The surface this binder covers on its target, a BON domain protein from Planctomycetota, centres on a helix carrying two neighbouring tyrosines, a lysine and a glutamine. A pair of arginines lies to one side, and a nearby loop offers a valine and a proline.

The target sequence is: MSLRPVSSGRRLTFPHMSSTTRELERLIHERITSRLGRRIRNLAVAVDRGVIHLAGQCSTYYSKQLAQHVVLGVVEDEVIDNEIEVSVPRTSSNPNY

We start from this 79-residue minibinder: SEKELIEEVKRQIAEKAEEAKKNGDEVIIVQMPEEIMKRMQREYPVYKQMPYEPEYGGPGSIVLEPEEALEFIEYFFGQ

Predicted starting complex, target first:
């Protein structure tokens, strides 16, 4: 009984690291979403030359810090460029009704 | 002592979070003793990026959503 190699689909053994980079981006995105849910809106993760870029919007510096904490649990020596924007919510001070 | 300061911060957070949920406020402003804030900024670099927000209490203050309160306490103070 001989085994046949799987030859269809994409090969991930590129001469460079672009497929590994996408896998890391997806993992980070999933971990942040799992921990924070919708607290980061429009979350974007990009990994480029050992720098992890985070973008999106949130309401508190706590959420921004927690996103960074999640990334630090995934990577060891990569630089984190955390550009998530913090915009503290403004509510009407008194509901009129 | 530092332990006493931490306990007072936890109490402030819990009280303000409950009041805010009752009033429908979207955020609370937490007053952090200088020693606790400096330690937090050393250990959690994103807080070094936090600008002055005089409208929300100024230096030594942080803003939380009321729903984050218990999670924040656990994250920073390890209870």
């Amino acid at each position: 009984m001989s085994l046949r190699p799987v030859s269809s689909g994409r090969r991930l053994t590129f001469p460079h690291m672009s497929s590994t980079t996408r896998e890391l981006e997806r993992l980070i995105h999933e971990r942040i979403t799992s921990r924070l849910g919708r607290r980061i809106r429009n979350l974007a993760v990009a990994v480029d030359r050992g720098v992890i870029h985070l973008a999106g919007q949130c309401s508190t510096y706590y959420s921004k810090q927690l996103a960074q904490h999640v990334v630090l649990g995934v990577v060891e020596d990569e630089v984190i460029d955390n550009e998530i924007e913090v915009s503290v919510p403004r509510t009407s001070s008194n509901p009129n009704y | 002592s530092e332990k006493e300061l931490i306990e007072e911060v936890k109490r402030q957070i819990a009280e303000k979070a409950e009041e805010a949920k009752k009033n429908g406020d979207e955020v609370i402003i937490v007053q952090m003793p200088e020693e606790i804030m400096k330690r937090m900024q050393r250990e959690y670099p994103v807080y070094k990026q936090m600008p002055y927000e005089p409208e929300y209490g100024g230096p030594g203050s942080i803003v939380l959503e009321p729903e984050e309160a218990l999670e924040f306490i656990e994250y920073f103070f390890g209870q």

Every structure here, and every shift in binding, is a computational prediction that no measurement has checked.

In the starting model, binder helix 3 and the loop after it lie against target Y61, K64 and Q65. Binder helix 4 gathers around target Y62 and reaches target R35 and R39 with two glutamates. Each candidate is made from the running best and compared with it, and substitutions always name binder residues.

## Candidate 1: Q49E

We begin with Q49E in helix 3, and the predicted effect is positive. The glutamine makes a hydrogen bond to target K64, and the glutamate turns it into a salt bridge. The two side chains are nearly the same size, so placing a negative charge opposite the lysine is the likely benefit. This becomes the running best.

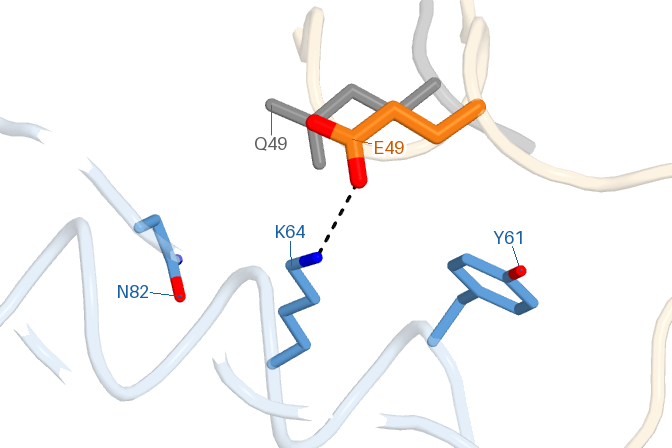
Q49E beside target Y61, K64 and N82, with the old side chain in gray, the new one in orange and target residues in blue. Only one of the repeated predictions is pictured each time, with dashes for its possible hydrogen bonds; some don't hold up in repeat predictions, and the text doesn't count them.

## Candidate 2: V27Y

The loop substitution V27Y leaves predicted binding about the same. Valine rests against target P89; tyrosine keeps that contact and also reaches target S59 with a hydrogen bond. Elsewhere, target Q65 gains a hydrogen bond with binder Y75 and loses one with the backbone of binder V46. The extra reach brings no clear advantage, so V27 stays.

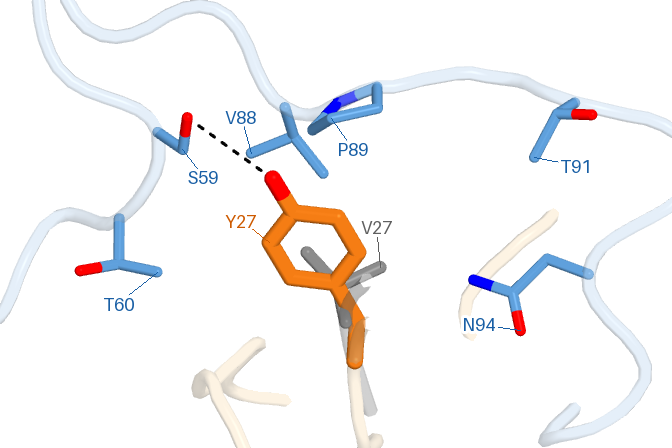
V27Y among target S59, T60, V88 and P89.

## Candidate 3: E49M+E55D

E49M+E55D gives a poorer predicted binder. In helix 3, methionine gives up the salt bridge and only grazes target Y61, K64 and N82. In the following loop, position 55 goes from brushing target Y97 to forming a salt bridge with target R90. The new ion pair apparently cannot make up for the one lost at target K64, though the two effects are not separated. We keep neither.

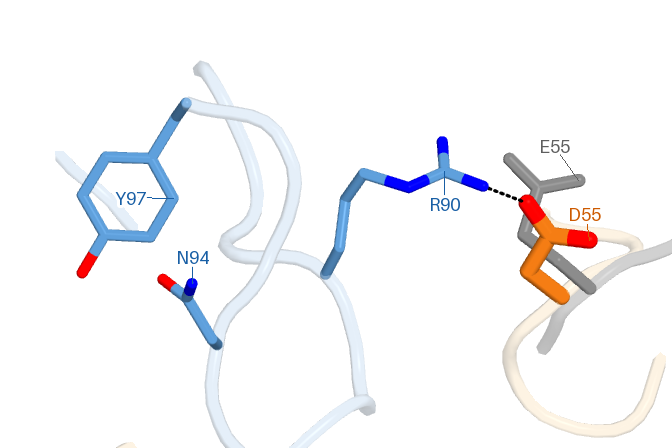
E55D with target R90, N94 and Y97.

## Candidate 4: E65R+Y75F

E65R+Y75F is predicted to improve binding. At loop position 65, glutamate's hydrogen bond to target S59 gives way to arginine's light contact with target S59 and T60. In helix 4, position 75 sheds its hydroxyl and its contact with target Q65, while the ring stays against target Y62, L66 and H69. A less polar ring may suit that patch, but the contacts do not tell us which substitution helps. Both enter the running best.

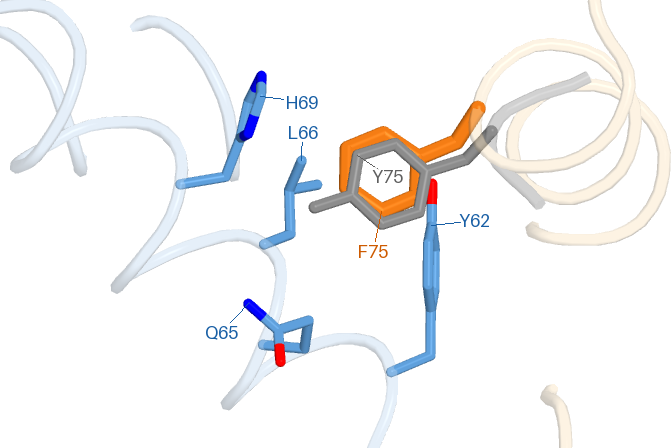
Y75F against target Y62, Q65, L66 and H69.

## Candidate 5: M50F+E55D

For M50F+E55D, both in the loop after helix 3, the predicted effect is strongly negative. Beforehand, binder M50 lies against target Y61 and binder E55 has no steady partner; afterwards, the binder cannot be placed reliably. A rigid ring may not fit where flexible methionine does, although E55D could contribute. Both are dropped.

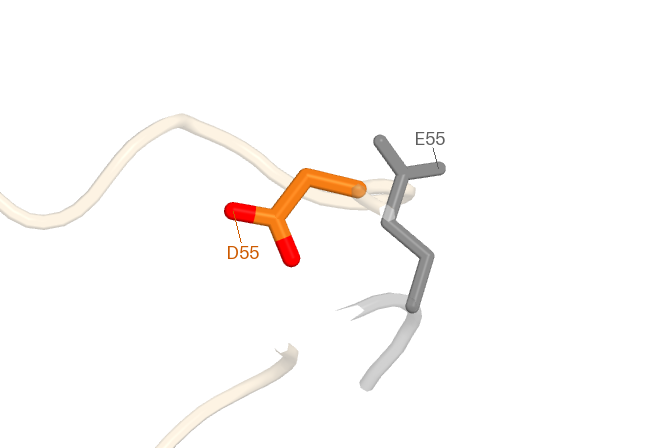
E55D, with no target residue near enough to draw.

## Candidate 6: P45F

P45F in helix 3 is far inferior by the score. The proline only brushes target Q65, yet with phenylalanine there is no trustworthy model of the complex. Proline restricts the backbone and often suits the start of a helix, so it may shape this segment, or there may be no room for a large ring. P45 stays.

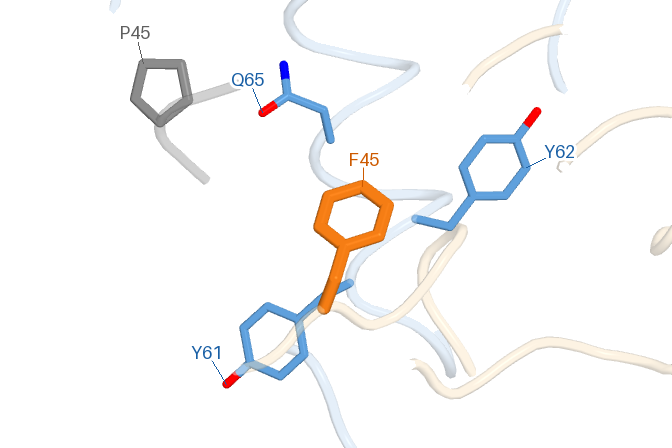
P45F laid onto the earlier design's pose, near target Y61, Y62 and Q65.

## Candidate 7: P45Y+M50L

With P45Y+M50L, we get a much poorer predicted binder. The original residues meet target Q65 lightly and target Y61 closely, respectively, and where their replacements sit is uncertain. Tyrosine at 45 plausibly repeats the trouble with phenylalanine, so we cannot judge the branched leucine at 50 on its own. Neither goes forward.

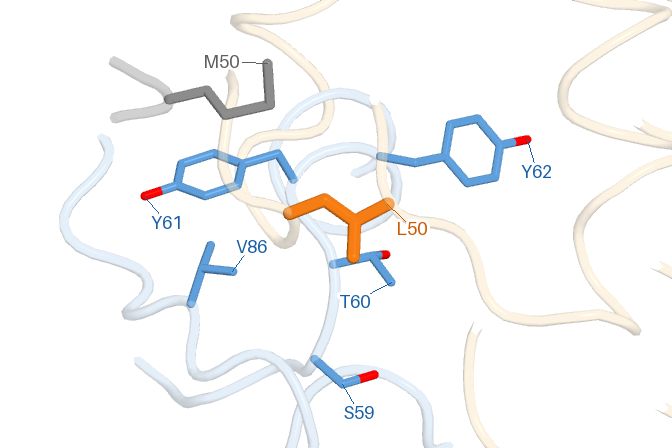
M50L overlaid on the earlier pose, with target S59, T60, Y61, Y62 and V86.

## Candidate 8: F72W

F72W in helix 4 is predicted to impair binding severely. Phenylalanine is one of the side chains enclosing target Y62, and with tryptophan no dependable binding arrangement emerges. The larger double ring probably crowds a snug site. We retain F72.

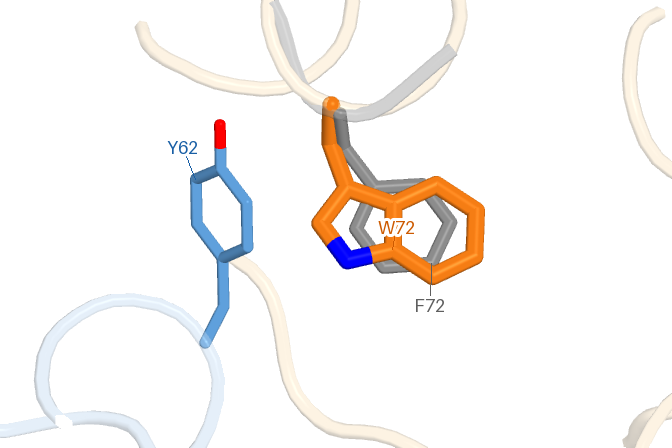
F72W placed on the earlier pose, beside target Y62.

## Candidate 9: P45G+Y47L

P45G+Y47L, both in helix 3, has a large negative predicted effect. Binder P45 skims target Q65, while binder Y47 lies across target Y61, Y62 and Q65 and hydrogen-bonds to the backbone of that Y62. The variant's placement is too uncertain to read contacts from. Glycine may loosen the helix, and leucine lacks the broad aromatic face; either could be responsible. The running best stands.

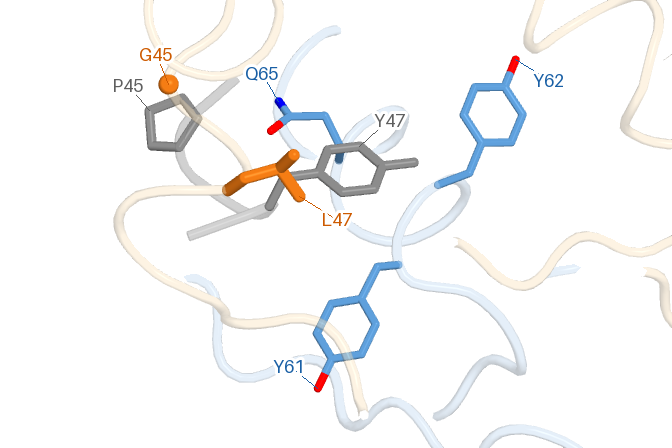
Y47L and P45G superimposed on the earlier pose, with target Y61, Y62 and Q65.

## Candidate 10: Y47E

Y47E alone makes a far poorer predicted binder. The ring that spans target Y61, Y62 and Q65 is gone, and the model no longer settles on a position for the binder. Glutamate presumably offers too little packing surface and puts a charge where it is costly to bury. We set it aside.

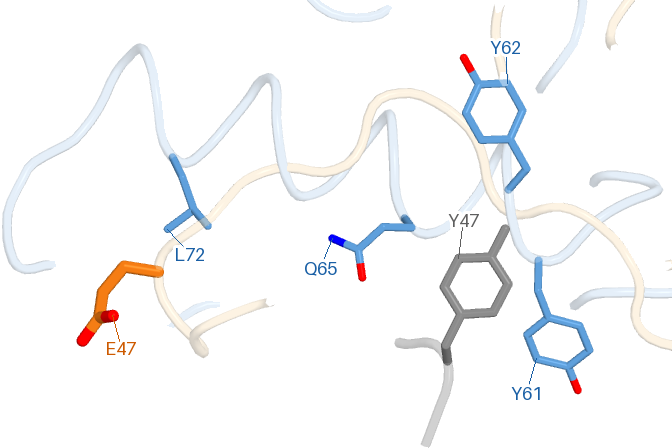
Y47E laid over the earlier pose, near target Y61, Y62, Q65 and L72.

## Candidate 11: V46T+E68A

By the score, V46T+E68A is greatly inferior. In helix 3, binder V46 nestles against target K64, Q65 and Q68, with a backbone hydrogen bond to that Q65. In helix 4, binder E68 forms a salt bridge with target R39, hydrogen-bonds to target T60 and S63, and touches target Y62. The variant gives no reliable complex. Alanine cannot supply that polar network, and threonine adds a hydroxyl at a packing site, so both are suspects and neither is kept.

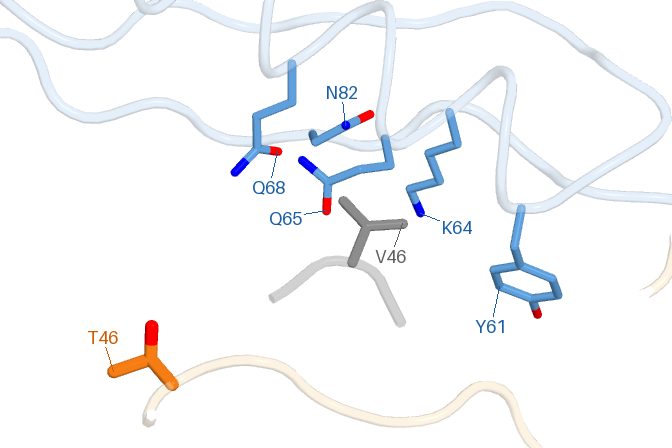
V46T set on the earlier pose, with target Y61, K64, Q65 and Q68.

## Candidate 12: E43L+E71D

E43L+E71D is superior by the score. Position 43 in helix 2 has no steady target contact before or after. In helix 4, the shorter aspartate at 71 loses the salt bridge to target R39 but keeps the one to target R35. It still touches and hydrogen-bonds to target Y62, and adds a backbone hydrogen bond with it.

The surroundings shift too. Binder Y47 moves its hydrogen bond from the backbone of target Y62 to target Q65, which loses its bond to binder V46's backbone and gains contact with binder F75. Binder E68 settles against target T60. A closer seating of helix 4 is one reading, but E43L may act indirectly. Both join the running best.

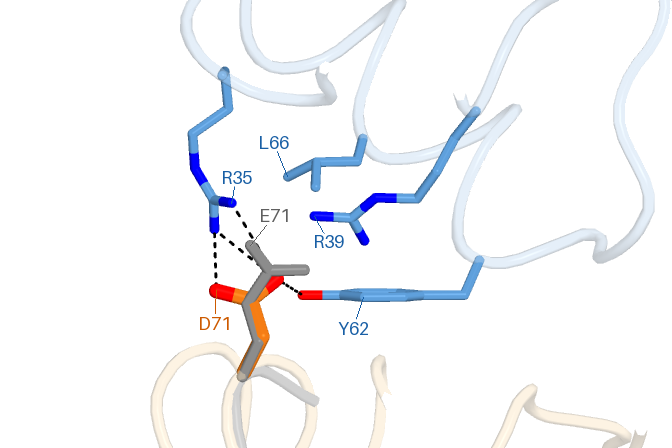
E71D with target R35, R39, Y62 and L66.

## Candidate 13: Y47F

The predicted effect of Y47F in helix 3 is roughly neutral. Phenylalanine still covers target Y61, Y62 and Q65 but cannot make the hydroxyl's hydrogen bond to that Q65. The same glutamine regains its bond to binder V46's backbone and loses contact with binder F75. Taken with Y47E, this suggests the ring matters much more than the hydroxyl. The running best keeps Y47.

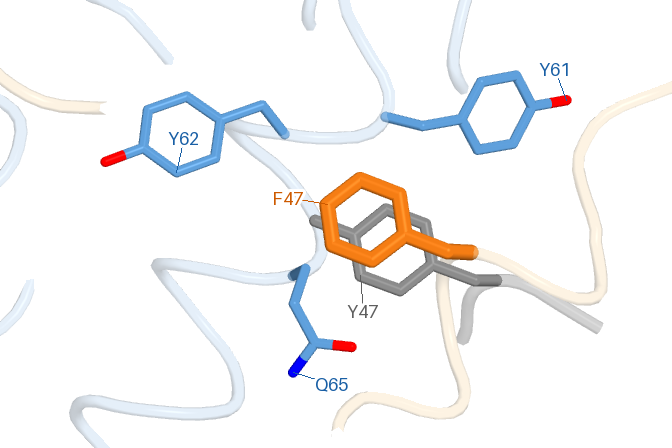
Y47F against target Y61, Y62 and Q65.

## Candidate 14: P51E+R65E

The loop substitutions P51E+R65E are predicted to impair binding. Position 51 trades proline's packing against target Y61 for a backbone hydrogen bond to it. Binder R65 by now hydrogen-bonds to target S59, and glutamate does likewise. Binder K16 and I29 gain contact with target Y97, and binder V46 with target Y61, while target Q65 loses binder Y47's hydrogen bond and binder F75's packing. Losing the proline may be costly, but so may the charge reversal. We keep neither.

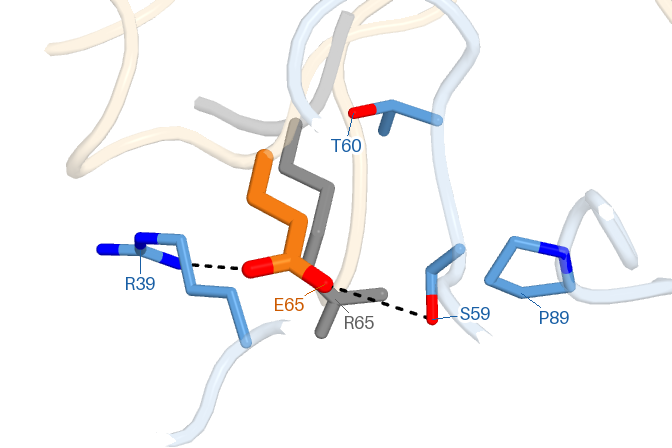
R65E near target R39, S59, T60 and P89.

## Candidate 15: R65E+D71E

R65E+D71E restores two starting residues, and the predicted effect is negative. Position 65 keeps its hydrogen bond to target S59. The longer acid at 71 switches its salt bridge from target R35 to target R39 and loses the backbone hydrogen bond with target Y62. Binder V46 and Y47 return to their earlier hydrogen bonds, and the valine again touches target Q68. Since binder L43 remains, this fits a preference for aspartate at 71, although R65E prevents a clean attribution. The running best is unchanged.

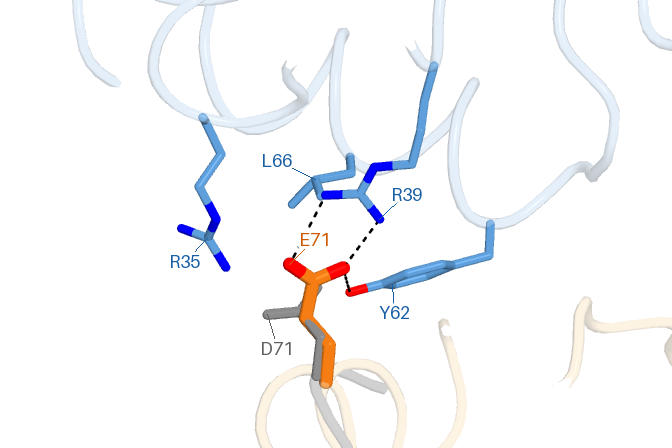
D71E beside target R35, R39, Y62 and L66.

## Candidate 16: E53L

E53L, in the loop after helix 3, yields a poorer predicted binder. Neither side chain holds a steady contact with the target. Binder Y47's hydrogen bond moves from target Q65 to the backbone of target Y62, and that Q65 regains its bond to binder V46's backbone while losing binder F75. These small shifts do not clearly explain the result. E53 stays.

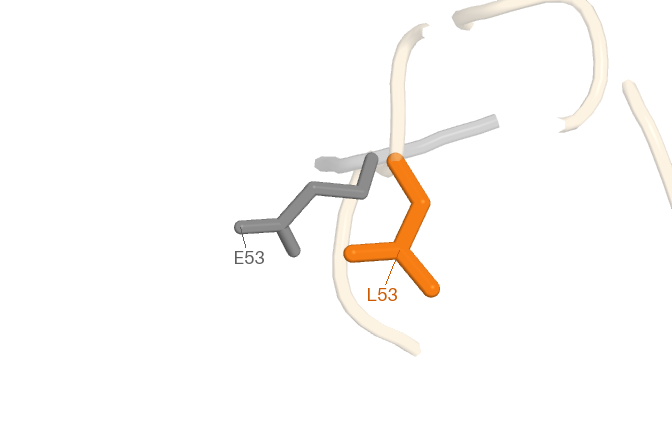
E53L, with no target residue within drawing distance.

## What this target wants

The best design overall is candidate 12, which carries E43L+Q49E+E65R+E71D+Y75F. It is a far better predicted binder than the start, and its interface is modelled with confidence.

Its sequence is: SEKELIEEVKRQIAEKAEEAKKNGDEVIIVQMPEEIMKRMQRLYPVYKEMPYEPEYGGPGSIVLRPEEALDFIEFFFGQ

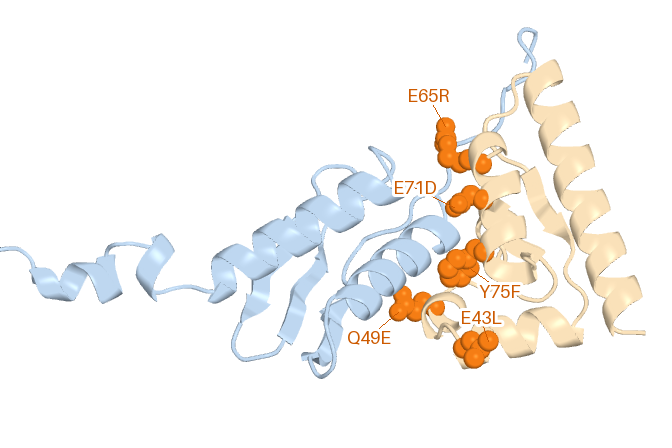
The whole final complex, with the target in pale blue, the binder in pale orange and side chains that differ from the start as orange spheres.

The predictions favor a close, largely hydrophobic fit around target Y61 and Y62. That means an aromatic ring at binder position 47, either tyrosine or phenylalanine, with binder M50 and P51 against target Y61 and binder L64, F72, F75 and F76 around target Y62.

At the rim, they favor acids facing the target's positive charges: binder E49 for target K64, binder E68 for target R39 and binder D71 for target R35. Only E49's benefit is isolated by a single substitution; L43, R65, D71 and F75 all arrive in pairs.

They argue against a bulky ring in place of binder P45, tryptophan at 72, glutamate at 47 and leucine at 53. Paired substitutions also suggest caution at binder V46, M50, P51 and E68. Throughout, preserving the fit around the two target tyrosines appears to matter more for predicted binding than adding contacts at the edge.